Target, a bacterial DUF2383 domain-containing protein: MQTTDVSQLNSLLRGEMSAIETYRQALEKIGDEGGFGVEELRALQRDHRDAADALWHHIEQHGGEPSKGSGAWGTFAKAIEGTAKLFGDTAALKALKEGEEHGLKDYEDALGNSNLPADCIALIRSLSSRQREHILALDRLMERLPAPAAR

Starting design, a 67-residue minibinder: SPLLHALFDFAEMDEDDPKDVEKIYKKVEKVLKEAEKNKDKLNKVDKALAKALKQAYDFIKKLLENQ

Folding the sequences together gives this model.
Amino acid sequence: MQTTDVSQLNSLLRGEMSAIETYRQALEKIGDEGGFGVEELRALQRDHRDAADALWHHIEQHGGEPSKGSGAWGTFAKAIEGTAKLFGDTAALKALKEGEEHGLKDYEDALGNSNLPADCIALIRSLSSRQREHILALDRLMERLPAPAAR
Amino acid sequence: SPLLHALFDFAEMDEDDPKDVEKIYKKVEKVLKEAEKNKDKLNKVDKALAKALKQAYDFIKKLLENQ
């Protein structure tokens, strides 16, 4: 069997790993004691963990080496940990939505990769659909928050 | 936010691929230069994001120096 280039799947996996960390930071900031929207955000984070697991499995099934995180990922996590303390609840939700929109574009770009096998394309379509649902869920949460004063 | 977008691009970087490292280096540098030009217009969150992106930039510079 010829090797499949899994580099784009690994890029998507690294994106899901960054999403998991971004949600962890938002939940730590928002959810210390009964914060608004905590259970909804936990569900979104779980979905990103499931997506990462699915990508990991598909990479292995195609003979690739899943990305384990790297110095870059560690630097990213450290950098956003210091920044998350400064977010108000609205700013945190907007940042999560921006991350979801970033990931959606990554999935949409991957759907144009004719070198990916059909099972990988099917997974990417499924994950892209979940990203769209995440954006809607975050918009609904933001509609339930009072609008912040202009900053 | 260009700053947050660049941080996500950095998190997705394949540090074992020199072409990807150079691509992300140029993206991060461009965003940081623009933020410096407009630093008086940055709110508190954007200033913190710029500091975070500078950490990413320094990591990439060190990576390129070791190639």
């Amino acid at each position: 069997m010829q090797t499949t280039d899994v580099s784009q799947l690994n890029s998507l996996l690294r994106g899901e790993m960054s999403a998991i960390e971004t949600y962890r930071q938002a939940l730590e900031k928002i959810g210390d004691e009964g914060g608004f929207g905590v259970e909804e955000l936990r569900a979104l984070q779980r979905d990103h963990r499931d997506a990462a697991d699915a990508l990991w499995h598909h990479i292995e099934q195609h003979g690739g080496e899943p990305s384990k995180g790297s110095g870059a990922w560690g630097t990213f996590a450290k950098a956003i940990e210091g920044t998350a303390k400064l977010f108000g609840d609205t700013a945190a939700l907007k940042a999560l939505k921006e991350g979801e929109e970033h990931g959606l574009k990554d999935y949409e770009d991957a759907l144009g990769n004719s070198n990916l096998p059909a099972d990988c394309i099917a997974l990417i379509r499924s994950l892209s659909s979940r990203q769209r649902e995440h954006i809607l869920a975050l918009d609904r949460l933001m509609e339930r928050l009072p609008a912040p004063a202009a900053r | 936010s260009p700053l947050l977008h660049a941080l996500f691009d950095f998190a997705e970087m394949d540090e074992d691929d020199p072409k990807d490292v150079e691509k992300i280096y140029k993206k991060v540098e461009k965003v940081l230069k623009e933020a410096e030009k407009n630093k008086d217009k940055l709110n508190k969150v954007d200033k913190a994001l710029a500091k975070a992106l500078k950490q990413a930039y320094d990591f990439i510079k060190k990576l390129l120096e070791n190639q």

The site is mostly helical. The binder's helix 1 and the following loop lie against target Arg14, Ser70, Phe76 and the stretch from Ala95 to His102, while its helix 3 runs along the target from Gly71 to Phe87. Structures and binding effects alike are computed predictions, not measurements. Each step mutates the parent, meaning the best design so far.

## Step 1: helix 1 and the loop

Carrying Ser1→Gln, Phe10→Tyr, Asp14→Glu and Glu15→Leu, the binder is predicted to interact far more weakly than the parent. Gln1 and Tyr10 keep the old contacts, and Glu14 gains a salt bridge to target Arg14. Leu15, however, cannot make Glu15's hydrogen bonds to target Ser70 and the backbone of Gly71 and Ala72. That is a plausible cost, though not an isolated one. The parent stays.

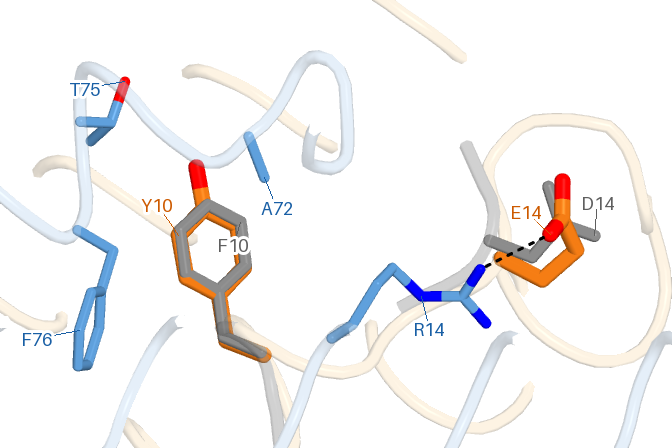
Phe10→Tyr and Asp14→Glu by target Arg14, Ala72, Thr75 and Phe76, with old side chains gray, new ones orange and target residues blue. Throughout, dashed lines are the polar contacts of just the one model drawn; the text follows the consensus of the predictions, so the two can differ.

## Step 2: positions 5, 28, 46 and 55

Once His5→Arg, Val28→Ile, Asp46→Glu and Gln55→Lys are introduced, the predicted interaction persists essentially unaltered. Arg5 trades contact with target His102 for a salt bridge to Glu98, while Lys55 leaves target Ala79 and only grazes Thr75. Positions 28 and 46 have no lasting contact with the target. None of the mutations is kept.

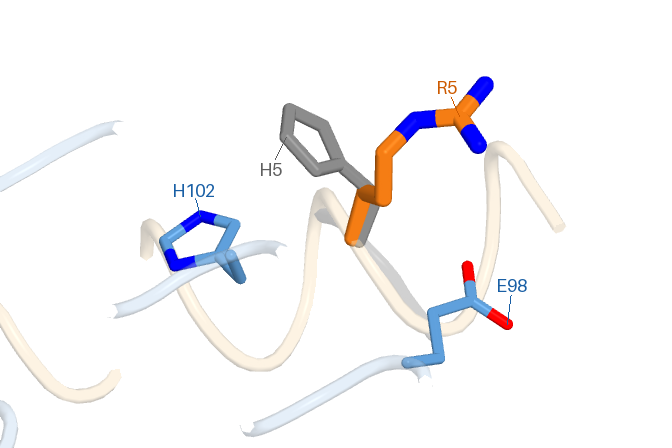
His5→Arg with target Glu98 and His102.

## Step 3: position 13

Grafting Met13→Tyr onto the parent loosens its predicted grip. The ring rests on target Ala72, but this loop position loses its backbone hydrogen bond to target Arg14, and binder Glu15 loses its bond to target Ser70. The bulkier residue probably shifts the loop away from its polar partners. Met13 stays.

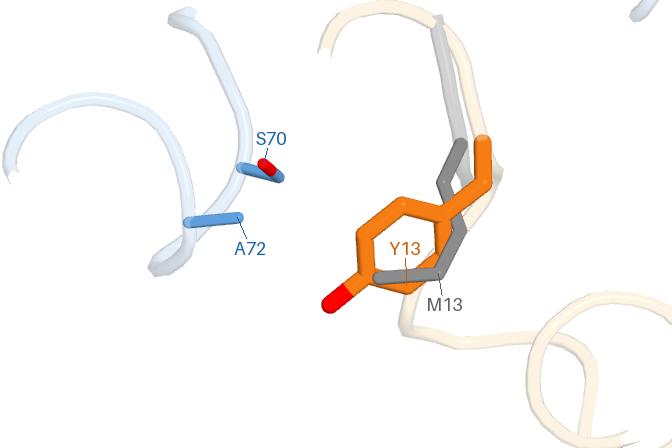
Met13→Tyr with target Ser70 and Ala72.

## Step 4: position 44

When Lys44→Arg is modeled, the complex is about as stable as before. Either long, positive side chain in helix 3 only brushes target Leu86, so the exchange alters little locally. Lys44 is retained.

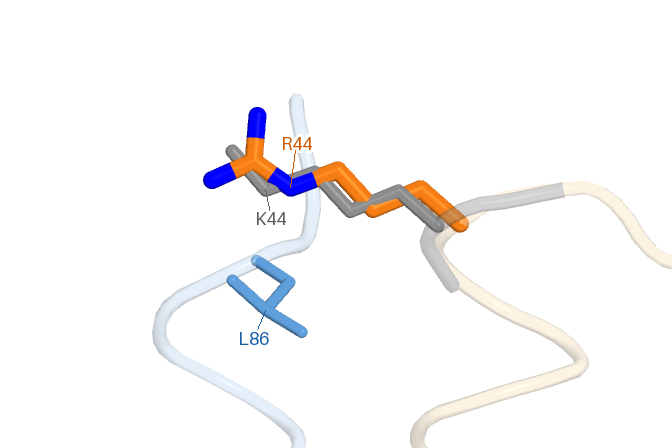
Lys44→Arg with target Leu86.

## Step 5: the loop and helix 3

The variant with Glu15→Gln, Ala52→Asp, Gln55→Trp and Phe59→Tyr shows a loss in predicted affinity. Gln15 still hydrogen-bonds to the target backbone, and Trp55 covers target Thr75 and Ala79. Asp52 bonds to target Thr83 but brings a charge against nonpolar Ile80, while Tyr59 keeps only target Thr75, giving up Gly71 and Ala72. Either could outweigh the new contacts, and the set is dropped.

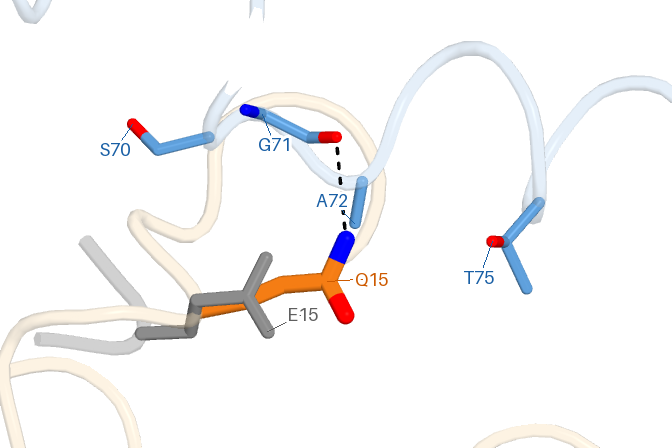
Glu15→Gln with target Ser70, Gly71, Ala72 and Thr75.

## Step 6: position 56

Carrying Ala56→Pro, the binder forms a stronger predicted interaction than the parent. Alanine hardly reaches target Thr75, whereas the proline ring sits against both Thr75 and Ala79, and binder Gln55 moves off the latter. Proline usually strains a helix, but here its compact nonpolar ring seems to fill a gap. This design becomes the parent.

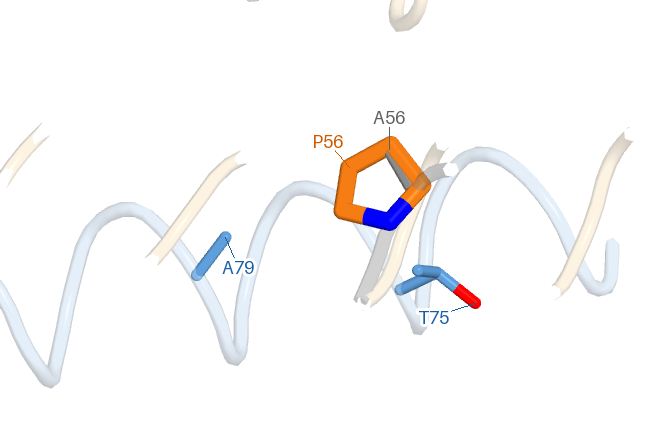
Ala56→Pro with target Thr75 and Ala79.

## Step 7: positions 7, 10, 11 and 12

Once Leu7→Ile, Phe10→Ile, Ala11→Ser and Glu12→Arg are introduced, the predicted interaction weakens sharply. Several contacts look favorable: Ile7 adds target Ile80, Ser11 bonds to target Ser18, and Arg12 replaces a like-charge pairing with target Asp106 by a salt bridge. But Ile10 retains only target Ala72, losing Thr75 and Phe76. The missing aromatic packing may be responsible, although the mutations are not separated. All are discarded.

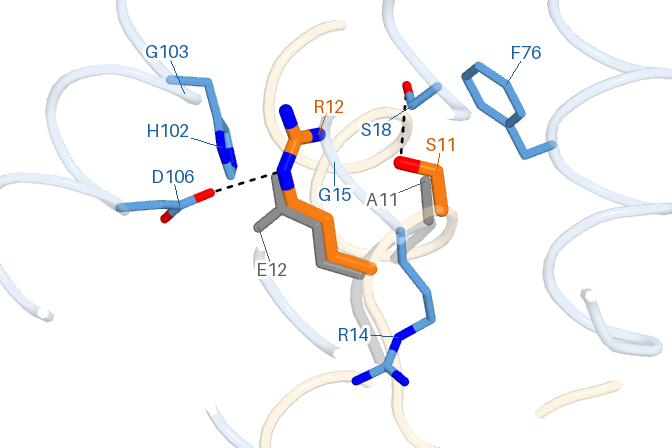
Glu12→Arg and Ala11→Ser with target Arg14, Ser18, Phe76, His102 and Asp106.

## Step 8: positions 11, 12, 13 and 59

Grafting Ala11→Val, Glu12→Asp, Met13→Asn and Phe59→Ile onto the parent greatly loosens its predicted grip. No reliable binding arrangement emerges, so there are no new contacts to explain the result. In the parent, which stays, these positions meet target Phe76, His102, Arg14 and the patch around Ala72, so several parts of the interface change at once.

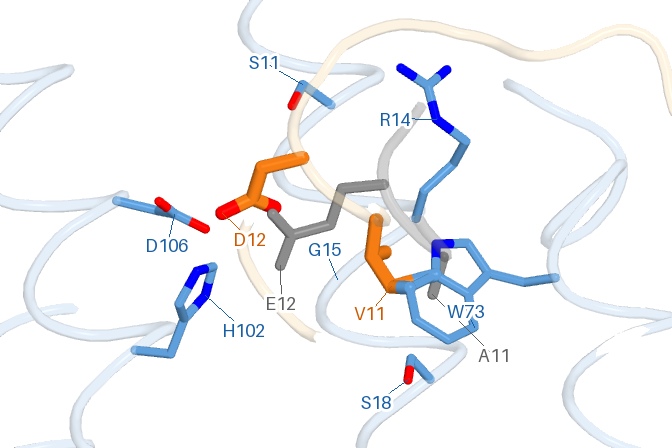
Glu12→Asp and Ala11→Val with target Arg14, Gly15, Ser18 and His102.

## Step 9: along helix 3

When Val45→Glu, Gln55→Ile, Ile60→Leu and Lys62→Glu are modeled, the complex is stabilized. Glu45 keeps target Phe87 and extends to Ala91. Ile55 lies against target Lys78 and Ala79, which glutamine only skimmed, while positions 60 and 62 remain off the interface. Fuller packing along helix 3 is a likely explanation, but no single mutation can be credited. All four pass into the new parent.

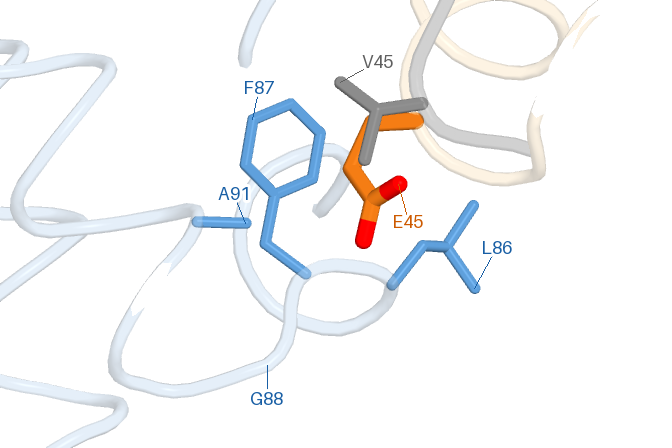
Val45→Glu with target Leu86, Phe87, Gly88 and Ala91.

## Step 10: positions 1, 8, 10 and 55

The variant with Ser1→Trp, Phe8→Asp, Phe10→Ser and Ile55→Met suffers a large loss in predicted affinity, and its placement on the target is uncertain. The parent's Phe8 covers target Gly99 and His102, and its Phe10 covers target Ala72, Thr75 and Phe76. Small polar replacements would presumably leave both surfaces poorly covered. The parent is unchanged.

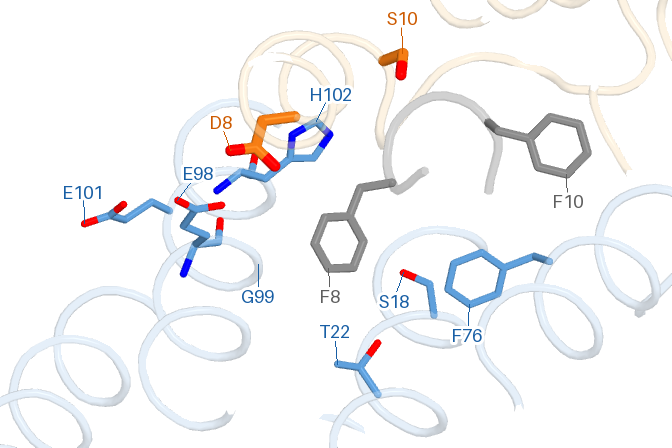
Phe8→Asp and Phe10→Ser, laid onto the parent's pose, with target Phe76, Glu98, Gly99 and His102.

## Step 11: position 12

Carrying Glu12→Met, the binder forms a predicted interaction that roughly matches the parent's. Methionine keeps the backbone bond to target Arg14 and lies against target Ser11, Gly15 and Asp106. The like-charge pairing disappears, but so do the hydrogen bonds from binder positions 12 and 5 to target His102. These effects may cancel, and Glu12 stays.

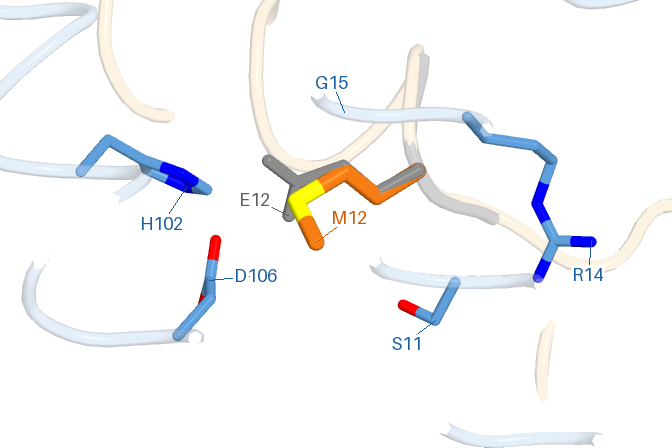
Glu12→Met with target Ser11, Arg14, Gly15, His102 and Asp106.

## Step 12: position 8

Once Phe8→Gln is introduced, the predicted interaction weakens drastically, and the binder no longer docks in a dependable way. This mutation acts alone, so it singles out Phe8. Target Gly99 has no side chain and leaves room for a flat ring beside His102, a space that a flexible polar amide probably fills badly. Phe8 is retained.

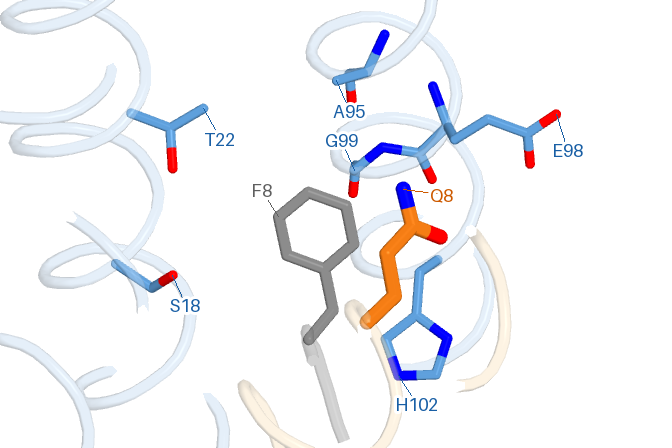
Phe8→Gln with target Ala95, Glu98, Gly99 and His102.

## Step 13: positions 4, 8, 45 and 59

Grafting Leu4→Thr, Phe8→Leu, Glu45→Met and Phe59→Thr onto the parent loosens its predicted grip severely. Leu8 still touches target Gly99 and His102 and adds Phe76. Thr4 bonds to target Glu98 but leaves Ala95, Met45 moves from target Phe87 and Ala91 to Thr83, and Thr59 loses steady contact altogether. With packing lost at both ends of helix 3, Leu8 cannot be judged on its own. The set is dropped.

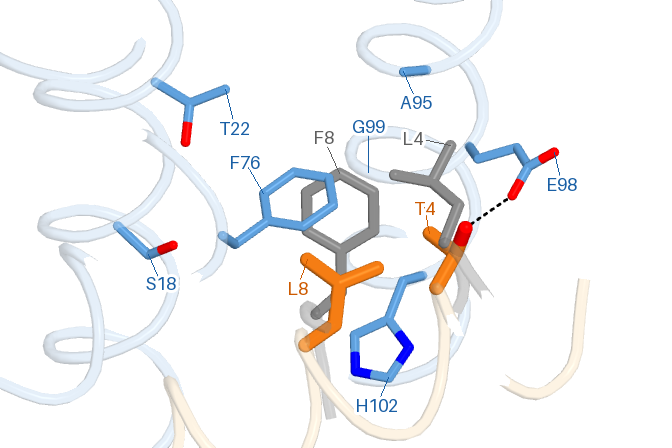
Phe8→Leu and Leu4→Thr with target Phe76, Ala95, Glu98, Gly99 and His102.

## Step 14: position 49

When Leu49→Phe is modeled, the complex is largely unaffected. The ring keeps leucine's contact with target Phe87 and adds Thr83, suggesting that this spot has room for either hydrophobic residue. Leu49 stays.

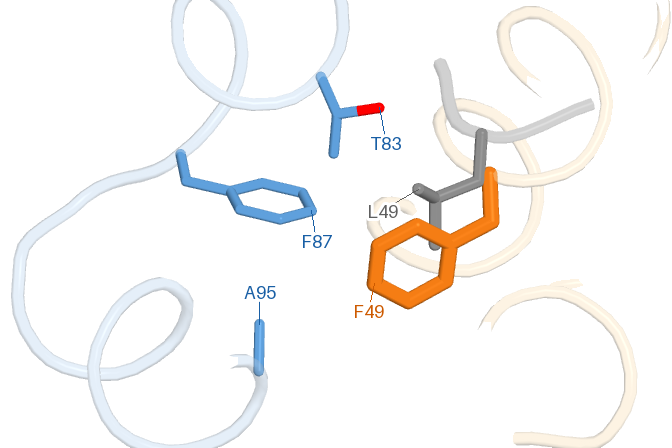
Leu49→Phe with target Thr83, Phe87 and Ala95.

## Step 15: position 59

The Phe59→Pro variant shows a loss in predicted affinity. Phenylalanine spans target Gly71, Ala72 and Thr75, whereas proline holds none of them, and binder Pro56 also slips off target Ala79. The short ring apparently lacks the reach, and a second proline may distort helix 3. Phe59 is retained.

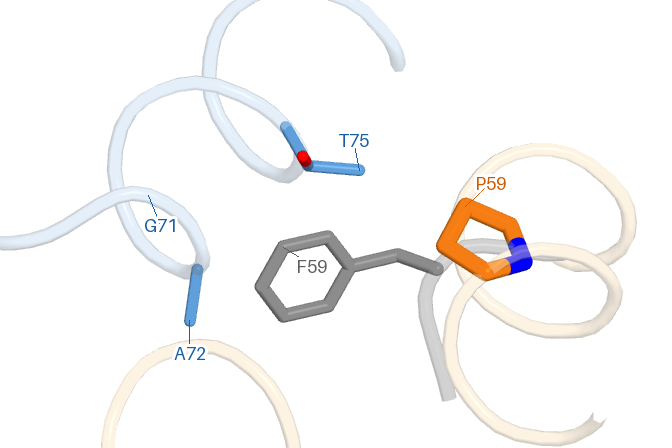
Phe59→Pro with target Gly71, Ala72 and Thr75.

## Step 16: positions 4, 7, 14 and 45

Carrying Leu4→Pro, Leu7→Ile, Asp14→Glu and Glu45→Tyr, the binder is predicted to interact far more weakly than the parent. It finds no trustworthy position, so the cause is unresolved. Pro4 could disturb helix 1 where leucine meets target Ala95 and Glu98, and Tyr45 could crowd target Phe87 and Ala91. The parent stays.

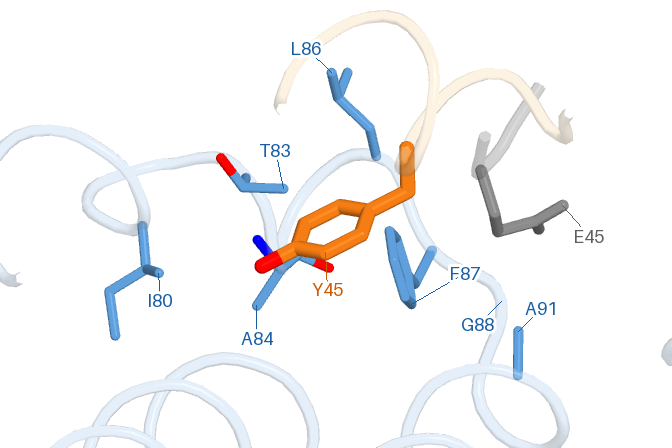
Glu45→Tyr, laid onto the parent's pose, with target Thr83, Leu86, Phe87 and Ala91.

## The resulting design

The best design comes from step 9 and carries Val45→Glu, Gln55→Ile, Ala56→Pro, Ile60→Leu and Lys62→Glu. It is predicted to bind better than the start, with a confidently modeled interface.

Its sequence: SPLLHALFDFAEMDEDDPKDVEKIYKKVEKVLKEAEKNKDKLNKEDKALAKALKIPYDFLKELLENQ

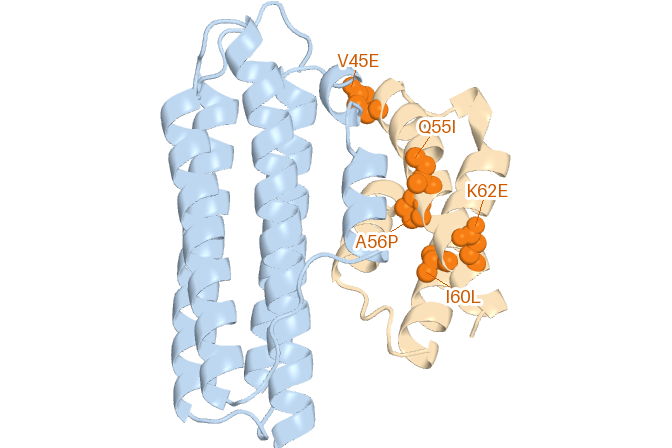
The whole final complex, with the target pale blue, the binder pale orange and side chains that differ from the start as orange spheres.

## What the target wants

The predictions favor aromatic rings over the target's small residues: binder Phe8 on target Gly99 and His102, and binder Phe59 on target Gly71, Ala72 and Thr75. Binder Phe10 on target Thr75 and Phe76 also looks worth keeping, though it never changes alone. In the binder's loop, they favor Met13 and Glu15, which hydrogen-bond to target Arg14 and the Ser70 region respectively.

Along helix 3, they favor close nonpolar packing near target Ala79, most clearly from Pro56. Ile55 and Glu45 are supported only as part of a group. Individually, position 12 tolerates methionine, 44 arginine and 49 phenylalanine.

They argue against polar residues at binder position 8, tyrosine at 13 and short side chains at 59. Added salt bridges are no guarantee either: none of the variants that gains one improves predicted binding.